# Side-chain changes in a nanobody modelled against an HRDC domain

The starting design was a nanobody (VHH) that sat on an HRDC domain-containing protein from Epilithonimonas, contacting it through all three CDR loops. All structures and binding outcomes here are computer predictions, not measurements.

Target sequence, possibly one domain of the protein: MNSESELSEEEKIIYNKLKDWRADEAREAQLPAYIIFHNSHLMSIARHKPCTLDDLGNVTGIGKRKIEKFGIEIIEVLENA

Starting nanobody: QVQLVESGGGLVQAGGTLKLSCAASGSTDGIVYEAWYRQAPGKQRELVASISEDGITEYADSVKGRFTISKDNAENTLYLRMNSLKPEDTAVYYCKAADFYDRRFYNYWGQGTQVTVSS

The two are predicted to dock like this:
């Protein structure tokens, strides 16, 4: 089960930072947050902490277009956490 | 560019059924999100139902169990089946599509179709 309750305290901190980042992107795009990324994708990112765009794609299964758009920002969130 | 045209609105008695259609034309391959919104007189436009390219649907609490959103990808047409209609459902219904290409999101709206539910 890919549930928020299964994250460690450190992973929850990262996950919440990713959700804040996603909320800003969703507001800019005028779209629901899950269209940017699903919660399950953000939880997987928080657990695995990918270091490269290829790793991010492998961890999430998200297509190349979203990785090209958002990947650097996501890695920056992880690095600053 | 995406153009959206709504149809299927009209006058119906409370308890009745309507099916709204939203035909999309133009460059539709990048559409990632489609939705029905409505705006009643004197109120803000509100989300009614949405569907993502992955088939995930969401509904406003006020319409759950009565309305069904669906998409015919072959015809590029979004539907809203509205059952058990109430006077409170009276509004102009708008179709929205979001396209994602060239690293940007683009939002498109139709002109709206009037739904009037008489008591």
């Amino acid at each position: 089960m890919n549930s928020e309750s299964e994250l460690s305290e450190e992973e929850k901190i990262i996950y919440n930072k990713l959700k804040d980042w996603r909320a800003d992107e969703a507001r800019e795009a005028q779209l629901p947050a899950y269209i940017i990324f699903h919660n399950s994708h953000l939880m997987s990112i928080a657990r695995h902490k990918p270091c490269t765009l290829d790793d991010l794609g492998n961890v999430t299964g998200i297509g190349k277009r979203k990785i090209e758009k958002f990947g650097i920002e996501i890695i920056e969130v992880l690095e600053n956490a | 560019q995406v153009q959206l045209v709504e149809s299927g609105g009209g006058l119906v008695q409370a308890g009745g059924t309507l099916k709204l259609s939203c035909a999309a034309s133009g460059s539709t391959d990048g559409i990632v999100y489609e939705a029905w919104y409505r705006q009643a007189p004197g109120k803000q436009r509100e989300l009614v139902a949405s569907i993502s390219e992955d088939g995930i649907t969401e509904y406003a609490d006020s319409v759950k169990g009565r309305f069904t959103i669906s998409k015919d990808n072959a015809e590029n047409t979004l539907y809203l089946r509205m059952n058990s209609l109430k006077p409170e459902d009276t509004a102009v219904y708008y179709c929205k599509a979001a396209d994602f290409y060239d690293r940007r999101f683009y939002n498109y709206w139709g002109q709206g179709t009037q739904v009037t539910v008489s008591s």

Numbering is sequential along each chain rather than by an antibody scheme. The binder's CDR1 met target L31, P32 and I35, while CDR2 rested against target Y34. CDR3 spanned target A29, Q30, L31 and I36 and reached the helix carrying R65 and K69. Each mutant was made from, and compared with, the best design so far, called the incumbent.

## 1. A98V/F100H

In the binder's CDR3, A98 touched target L31, while F100 lay against target R65 and K69 and hydrogen-bonded to R65 through its backbone. The mutant ranked lower and could not be placed reliably. Valine may have crowded L31, or histidine offered too little nonpolar surface, but the effects were not separable.

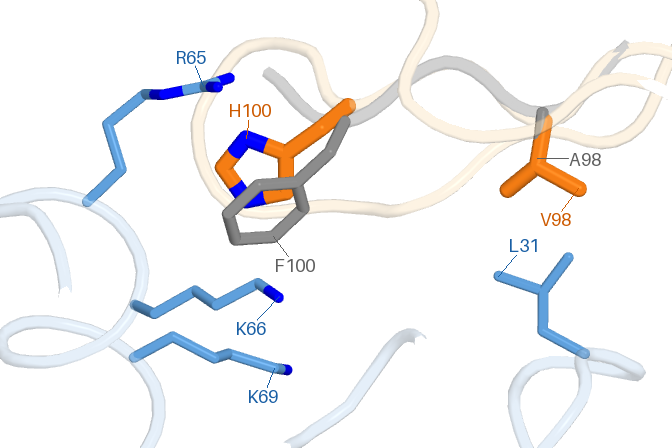
A98V/F100H overlaid on the earlier pose near target L31, R65 and K69, with old side chains gray, new ones orange and target residues blue. These views use one predicted model apiece and draw its polar contacts as dashes; a bond that most other predictions lack is treated as absent in the text.

## 2. Y33L

Binder Y33, in CDR1, covered target L31, P32 and I35. With leucine, the modelled interaction got much weaker and no dependable pose emerged. This nonpolar patch probably needs a broad ring, a shape that also stacks well on proline.

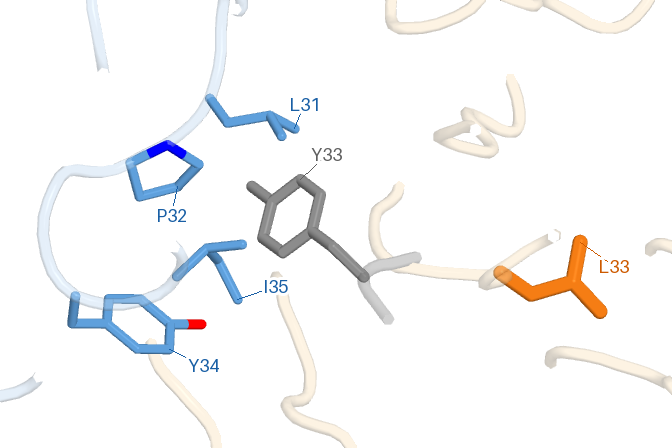
Y33L overlaid on the earlier pose, with target L31, P32 and I35.

## 3. E58R/F105Y

Binder E58, in CDR2, leaned on target Y34, and F105, in CDR3, lay against target A29, L31 and I36. The pair was expected to hurt binding, and the pose became uncertain. Either the charge reversal or the added hydroxyl could have been responsible.

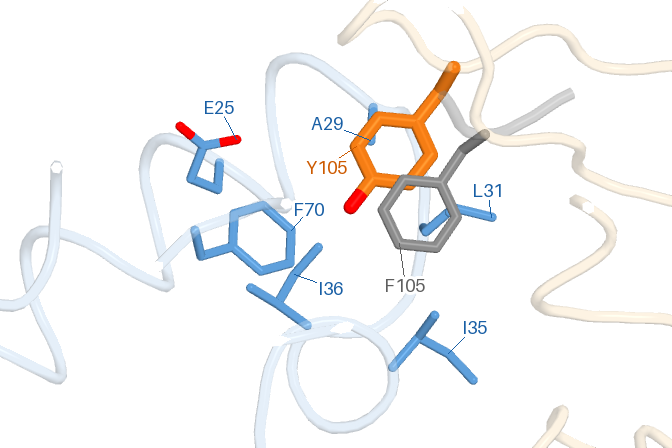
F105Y beside target A29, L31 and I36.

## 4. D54Q/F105I

Binder D54, in CDR2, only grazed target H38, whereas F105 occupied the A29/L31/I36 patch. This mutant ranked far lower, with no clear placement. Losing the ring seemed the likelier cause, although neither change was isolated.

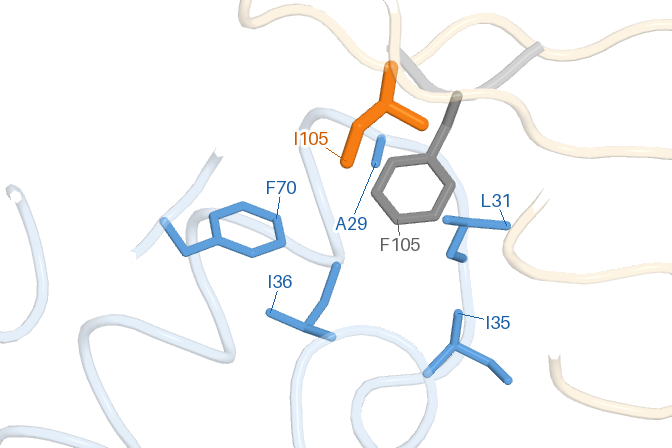
F105I beside target A29, L31 and I36.

## 5. F105L

Here the binder's ring over target A29, L31 and I36 was the only thing replaced. The modelled interaction weakened sharply, leaving the pose unresolved. Leucine is also hydrophobic, so the site apparently depended on the ring's size and flatness.

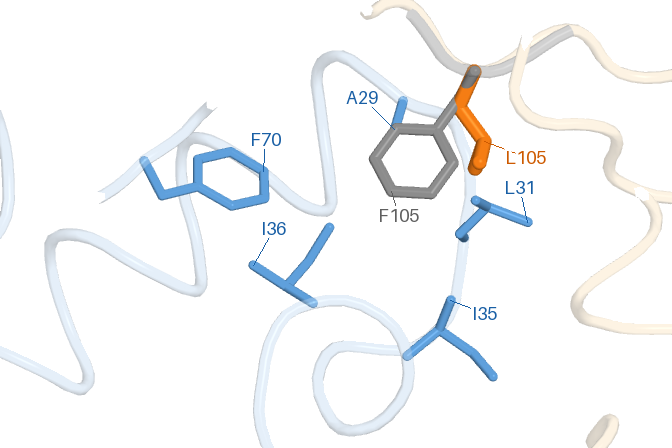
F105L overlaid on the earlier pose, with target A29, L31 and I36.

## 6. Y33M

Methionine replaced the binder tyrosine covering target L31, P32 and I35. It ranked far lower and yielded no trustworthy pose. A flexible chain seemed no better than leucine at substituting for a rigid aromatic face.

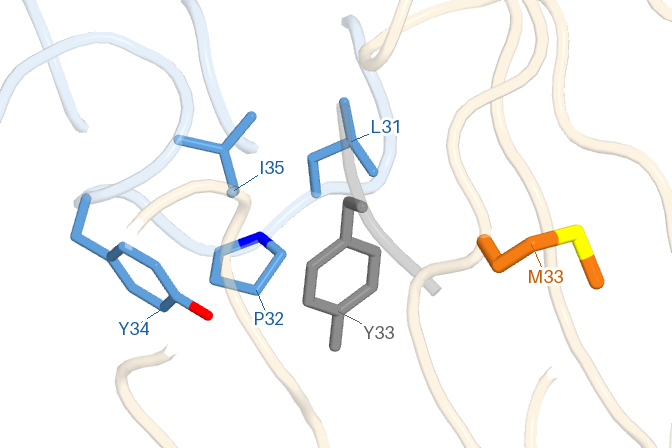
Y33M overlaid on the earlier pose, with target L31, P32 and I35.

## 7. S50T

Binder S50, in CDR2, made only glancing contact with target Y34. Threonine was expected to hurt considerably, and the binder's position became uncertain. So light a contact hardly explains this, though there may be no room for an extra methyl group.

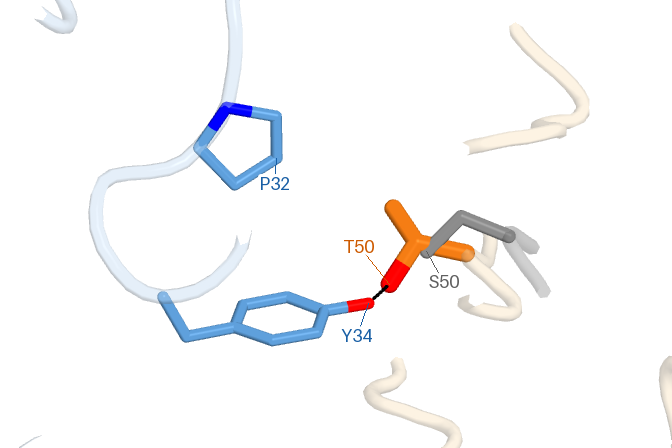
S50T near target P32 and Y34.

## 8. A98Q

The methyl group of binder A98 rested on target L31. Glutamine made the modelled interaction much weaker, without a credible pose. A long, polar side chain probably fits poorly in this close, nonpolar contact.

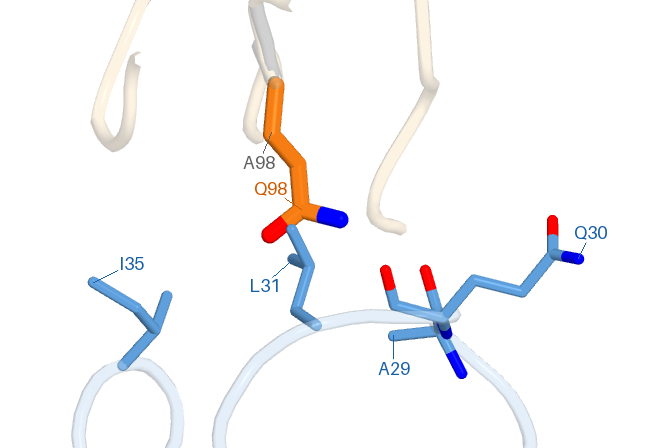
A98Q overlaid on the earlier pose, with target A29, Q30 and L31.

## 9. I56L

Binder I56, in CDR2, lay against the ring of target Y34. The mutant ranked about level with the incumbent and was not kept. Leucine preserved the contact, suggesting that the exact branching mattered little.

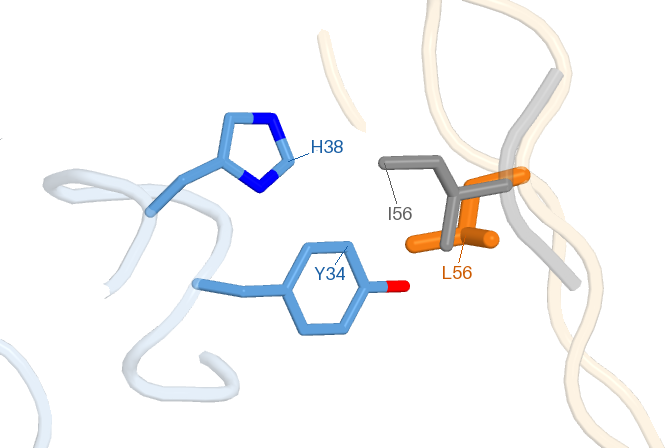
I56L near target Y34 and H38.

## 10. D54N

Binder D54, which brushed target H38, was exchanged for its neutral amide. Predicted binding was essentially unchanged, so the incumbent stayed. N54 held no lasting target contact, implying that the acid had contributed little.

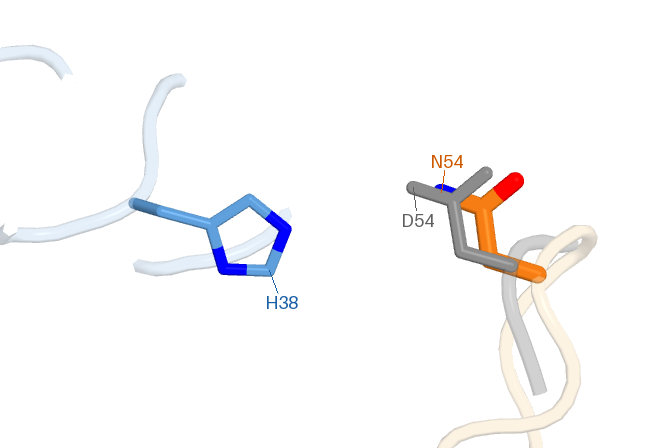
D54N near target H38.

## 11. Y33P/I56F

Binder Y33 covered target L31, P32 and I35, and I56 touched target Y34. Together the changes ranked far lower and gave no settled pose. Earlier results suggested that losing Y33 could suffice, leaving the effect of I56F unknown.

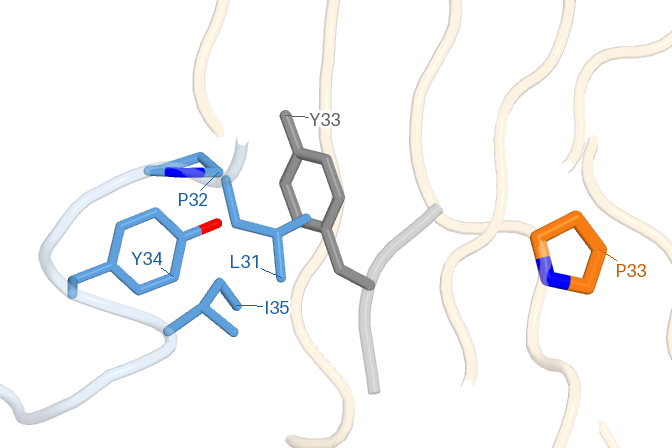
Y33P overlaid on the earlier pose, with target L31, P32 and I35.

## 12. F100W

Binder F100 rested on target R65 and K69, with a backbone hydrogen bond to R65. The modelled interaction got weaker with tryptophan, and its geometry was uncertain. Aromaticity alone was apparently insufficient, perhaps because phenylalanine's shape better matched these long side chains.

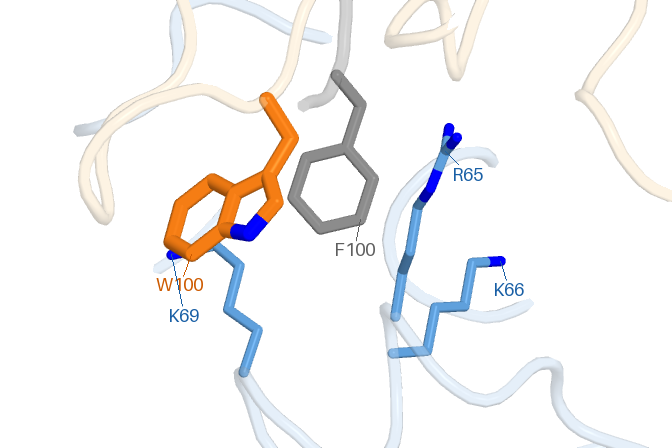
F100W near target R65, K66 and K69.

## 13. R103L

Binder R103, in CDR3, hydrogen-bonded to target K69 through its backbone. The leucine mutant ranked higher and became the incumbent. L103 kept that bond and added packing against target R65, E68 and K69. It probably covered their aliphatic stems while removing a positive charge from a largely basic surface.

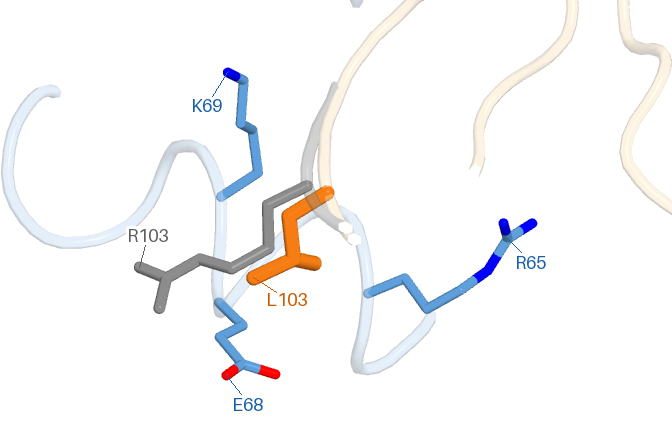
R103L beside target R65, E68 and K69.

## 14. F105S

In the new incumbent, binder F105 touched target F70 as well as A29, L31 and I36. Serine was expected to hurt binding. It made no persistent contact, and the pose shifted. Binder Y101 gained packing on target R65, but F100 lost K69 and L103 lost its packing on R65 and E68. The ring had probably anchored the loop.

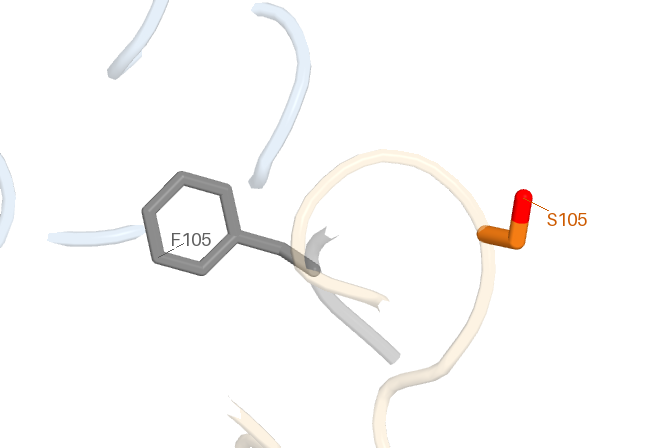
F105S, with the old binder overlaid on the new pose and no target residue close enough to draw.

## 15. F105Y

This change added a hydroxyl to the binder ring contacting target A29, L31, I36 and F70. The rank hardly moved, and the mutant was not adopted. Y105 retained A29, L31 and I36 and traded F70 for K69, consistent with either ring fitting. That cast suspicion on E58R in mutant 3, although the background differed.

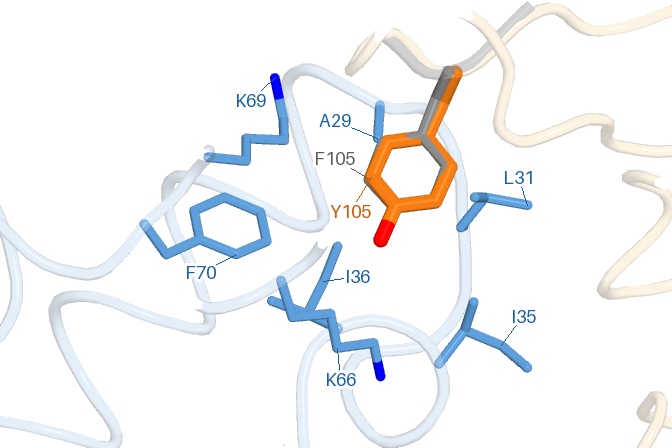
F105Y among target A29, L31, I36, K69 and F70.

## 16. T57I/F105Y

Binder T57, in CDR2, had no regular target contact, while F105 lay on target A29, L31, I36 and F70. The modelled interaction got stronger, and both changes were carried forward. Y105 again exchanged F70 for K69, and I57 stayed off the target. Because F105Y alone was neutral, the gain appeared to require T57I, for reasons the contacts did not reveal.

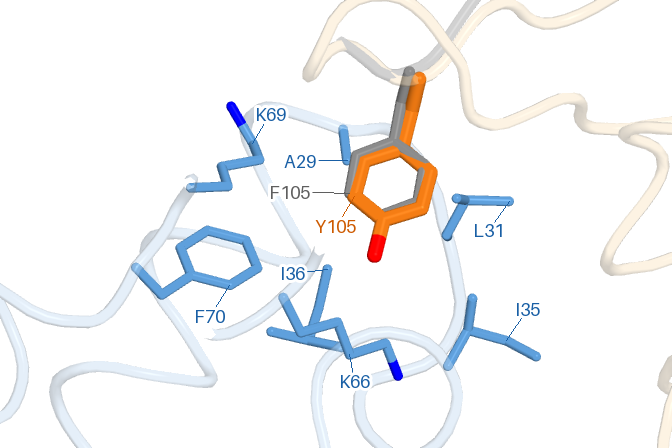
F105Y among target A29, L31, I36, K69 and F70.

## 17. S50F

Binder S50 still only skimmed target Y34. Phenylalanine there ranked far below the incumbent. F50 reached target P32, but binder S52 lost its packing on Y34. Together with S50T, this suggested a site intolerant of added bulk.

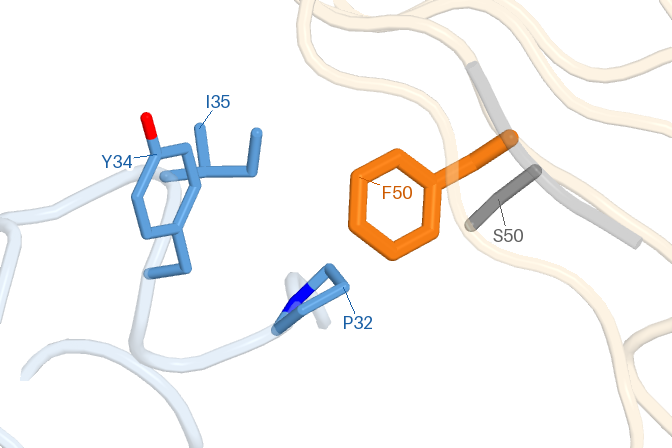
S50F near target P32, Y34 and I35.

## 18. Y106T

Binder Y106, in CDR3, had no sustained contact with the target. Threonine was expected to help binding and was kept. T106 made no steady contact either, so any benefit was presumably indirect, perhaps through loop shape.

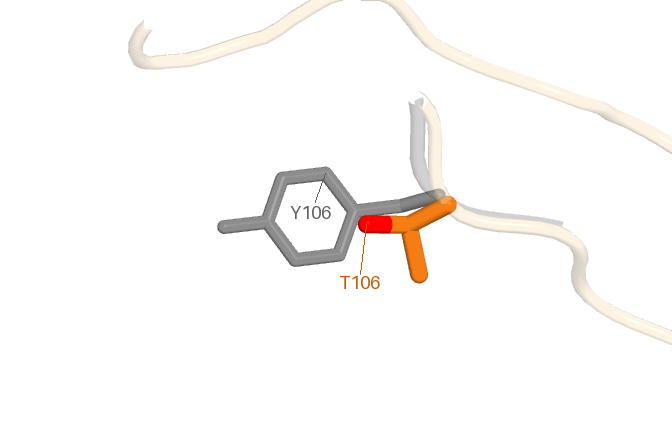
Y106T, with no target residue close enough to draw.

## The final design and what the target favors

The best design carried T57I/R103L/F105Y/Y106T and ranked far higher than the start, with moderate confidence in its predicted interface.

Final nanobody: QVQLVESGGGLVQAGGTLKLSCAASGSTDGIVYEAWYRQAPGKQRELVASISEDGIIEYADSVKGRFTISKDNAENTLYLRMNSLKPEDTAVYYCKAADFYDLRYTNYWGQGTQVTVSS

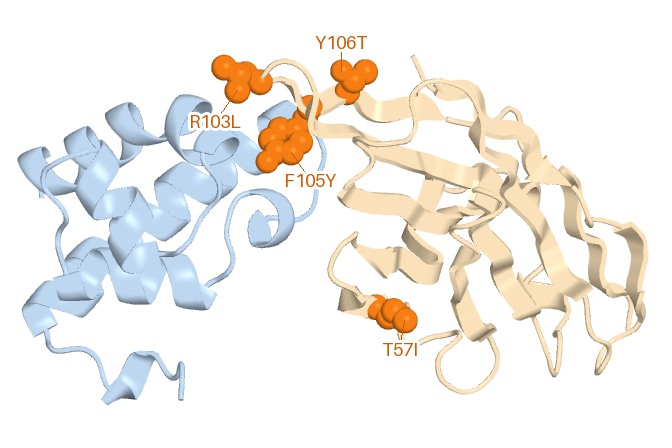
The final complex, with the target pale blue, the binder pale orange and side chains differing from the start as orange spheres.

The predictions favored aromatic rings on the target's nonpolar patch: binder Y33 over target L31, P32 and I35, and tyrosine or phenylalanine at binder 105 over target A29, L31 and I36. Against the target's R65–K69 stretch, they favored hydrophobic packing from binder F100 and L103, with backbone hydrogen bonds. Target Y34 accepted isoleucine or leucine at binder 56, alongside S52.

Binder K96 and N107 hydrogen-bonded to the backbone of target Q30 and A29, respectively, but were never varied. Binder D54 ended up hydrogen-bonded to target H38, although asparagine had been tolerated earlier. Binder I57 and T106 accompanied predicted gains without steady target contact.

The predictions argued against non-aromatic residues at binder 33 or 105, tryptophan at 100, and enlarging the small residues S50 and A98.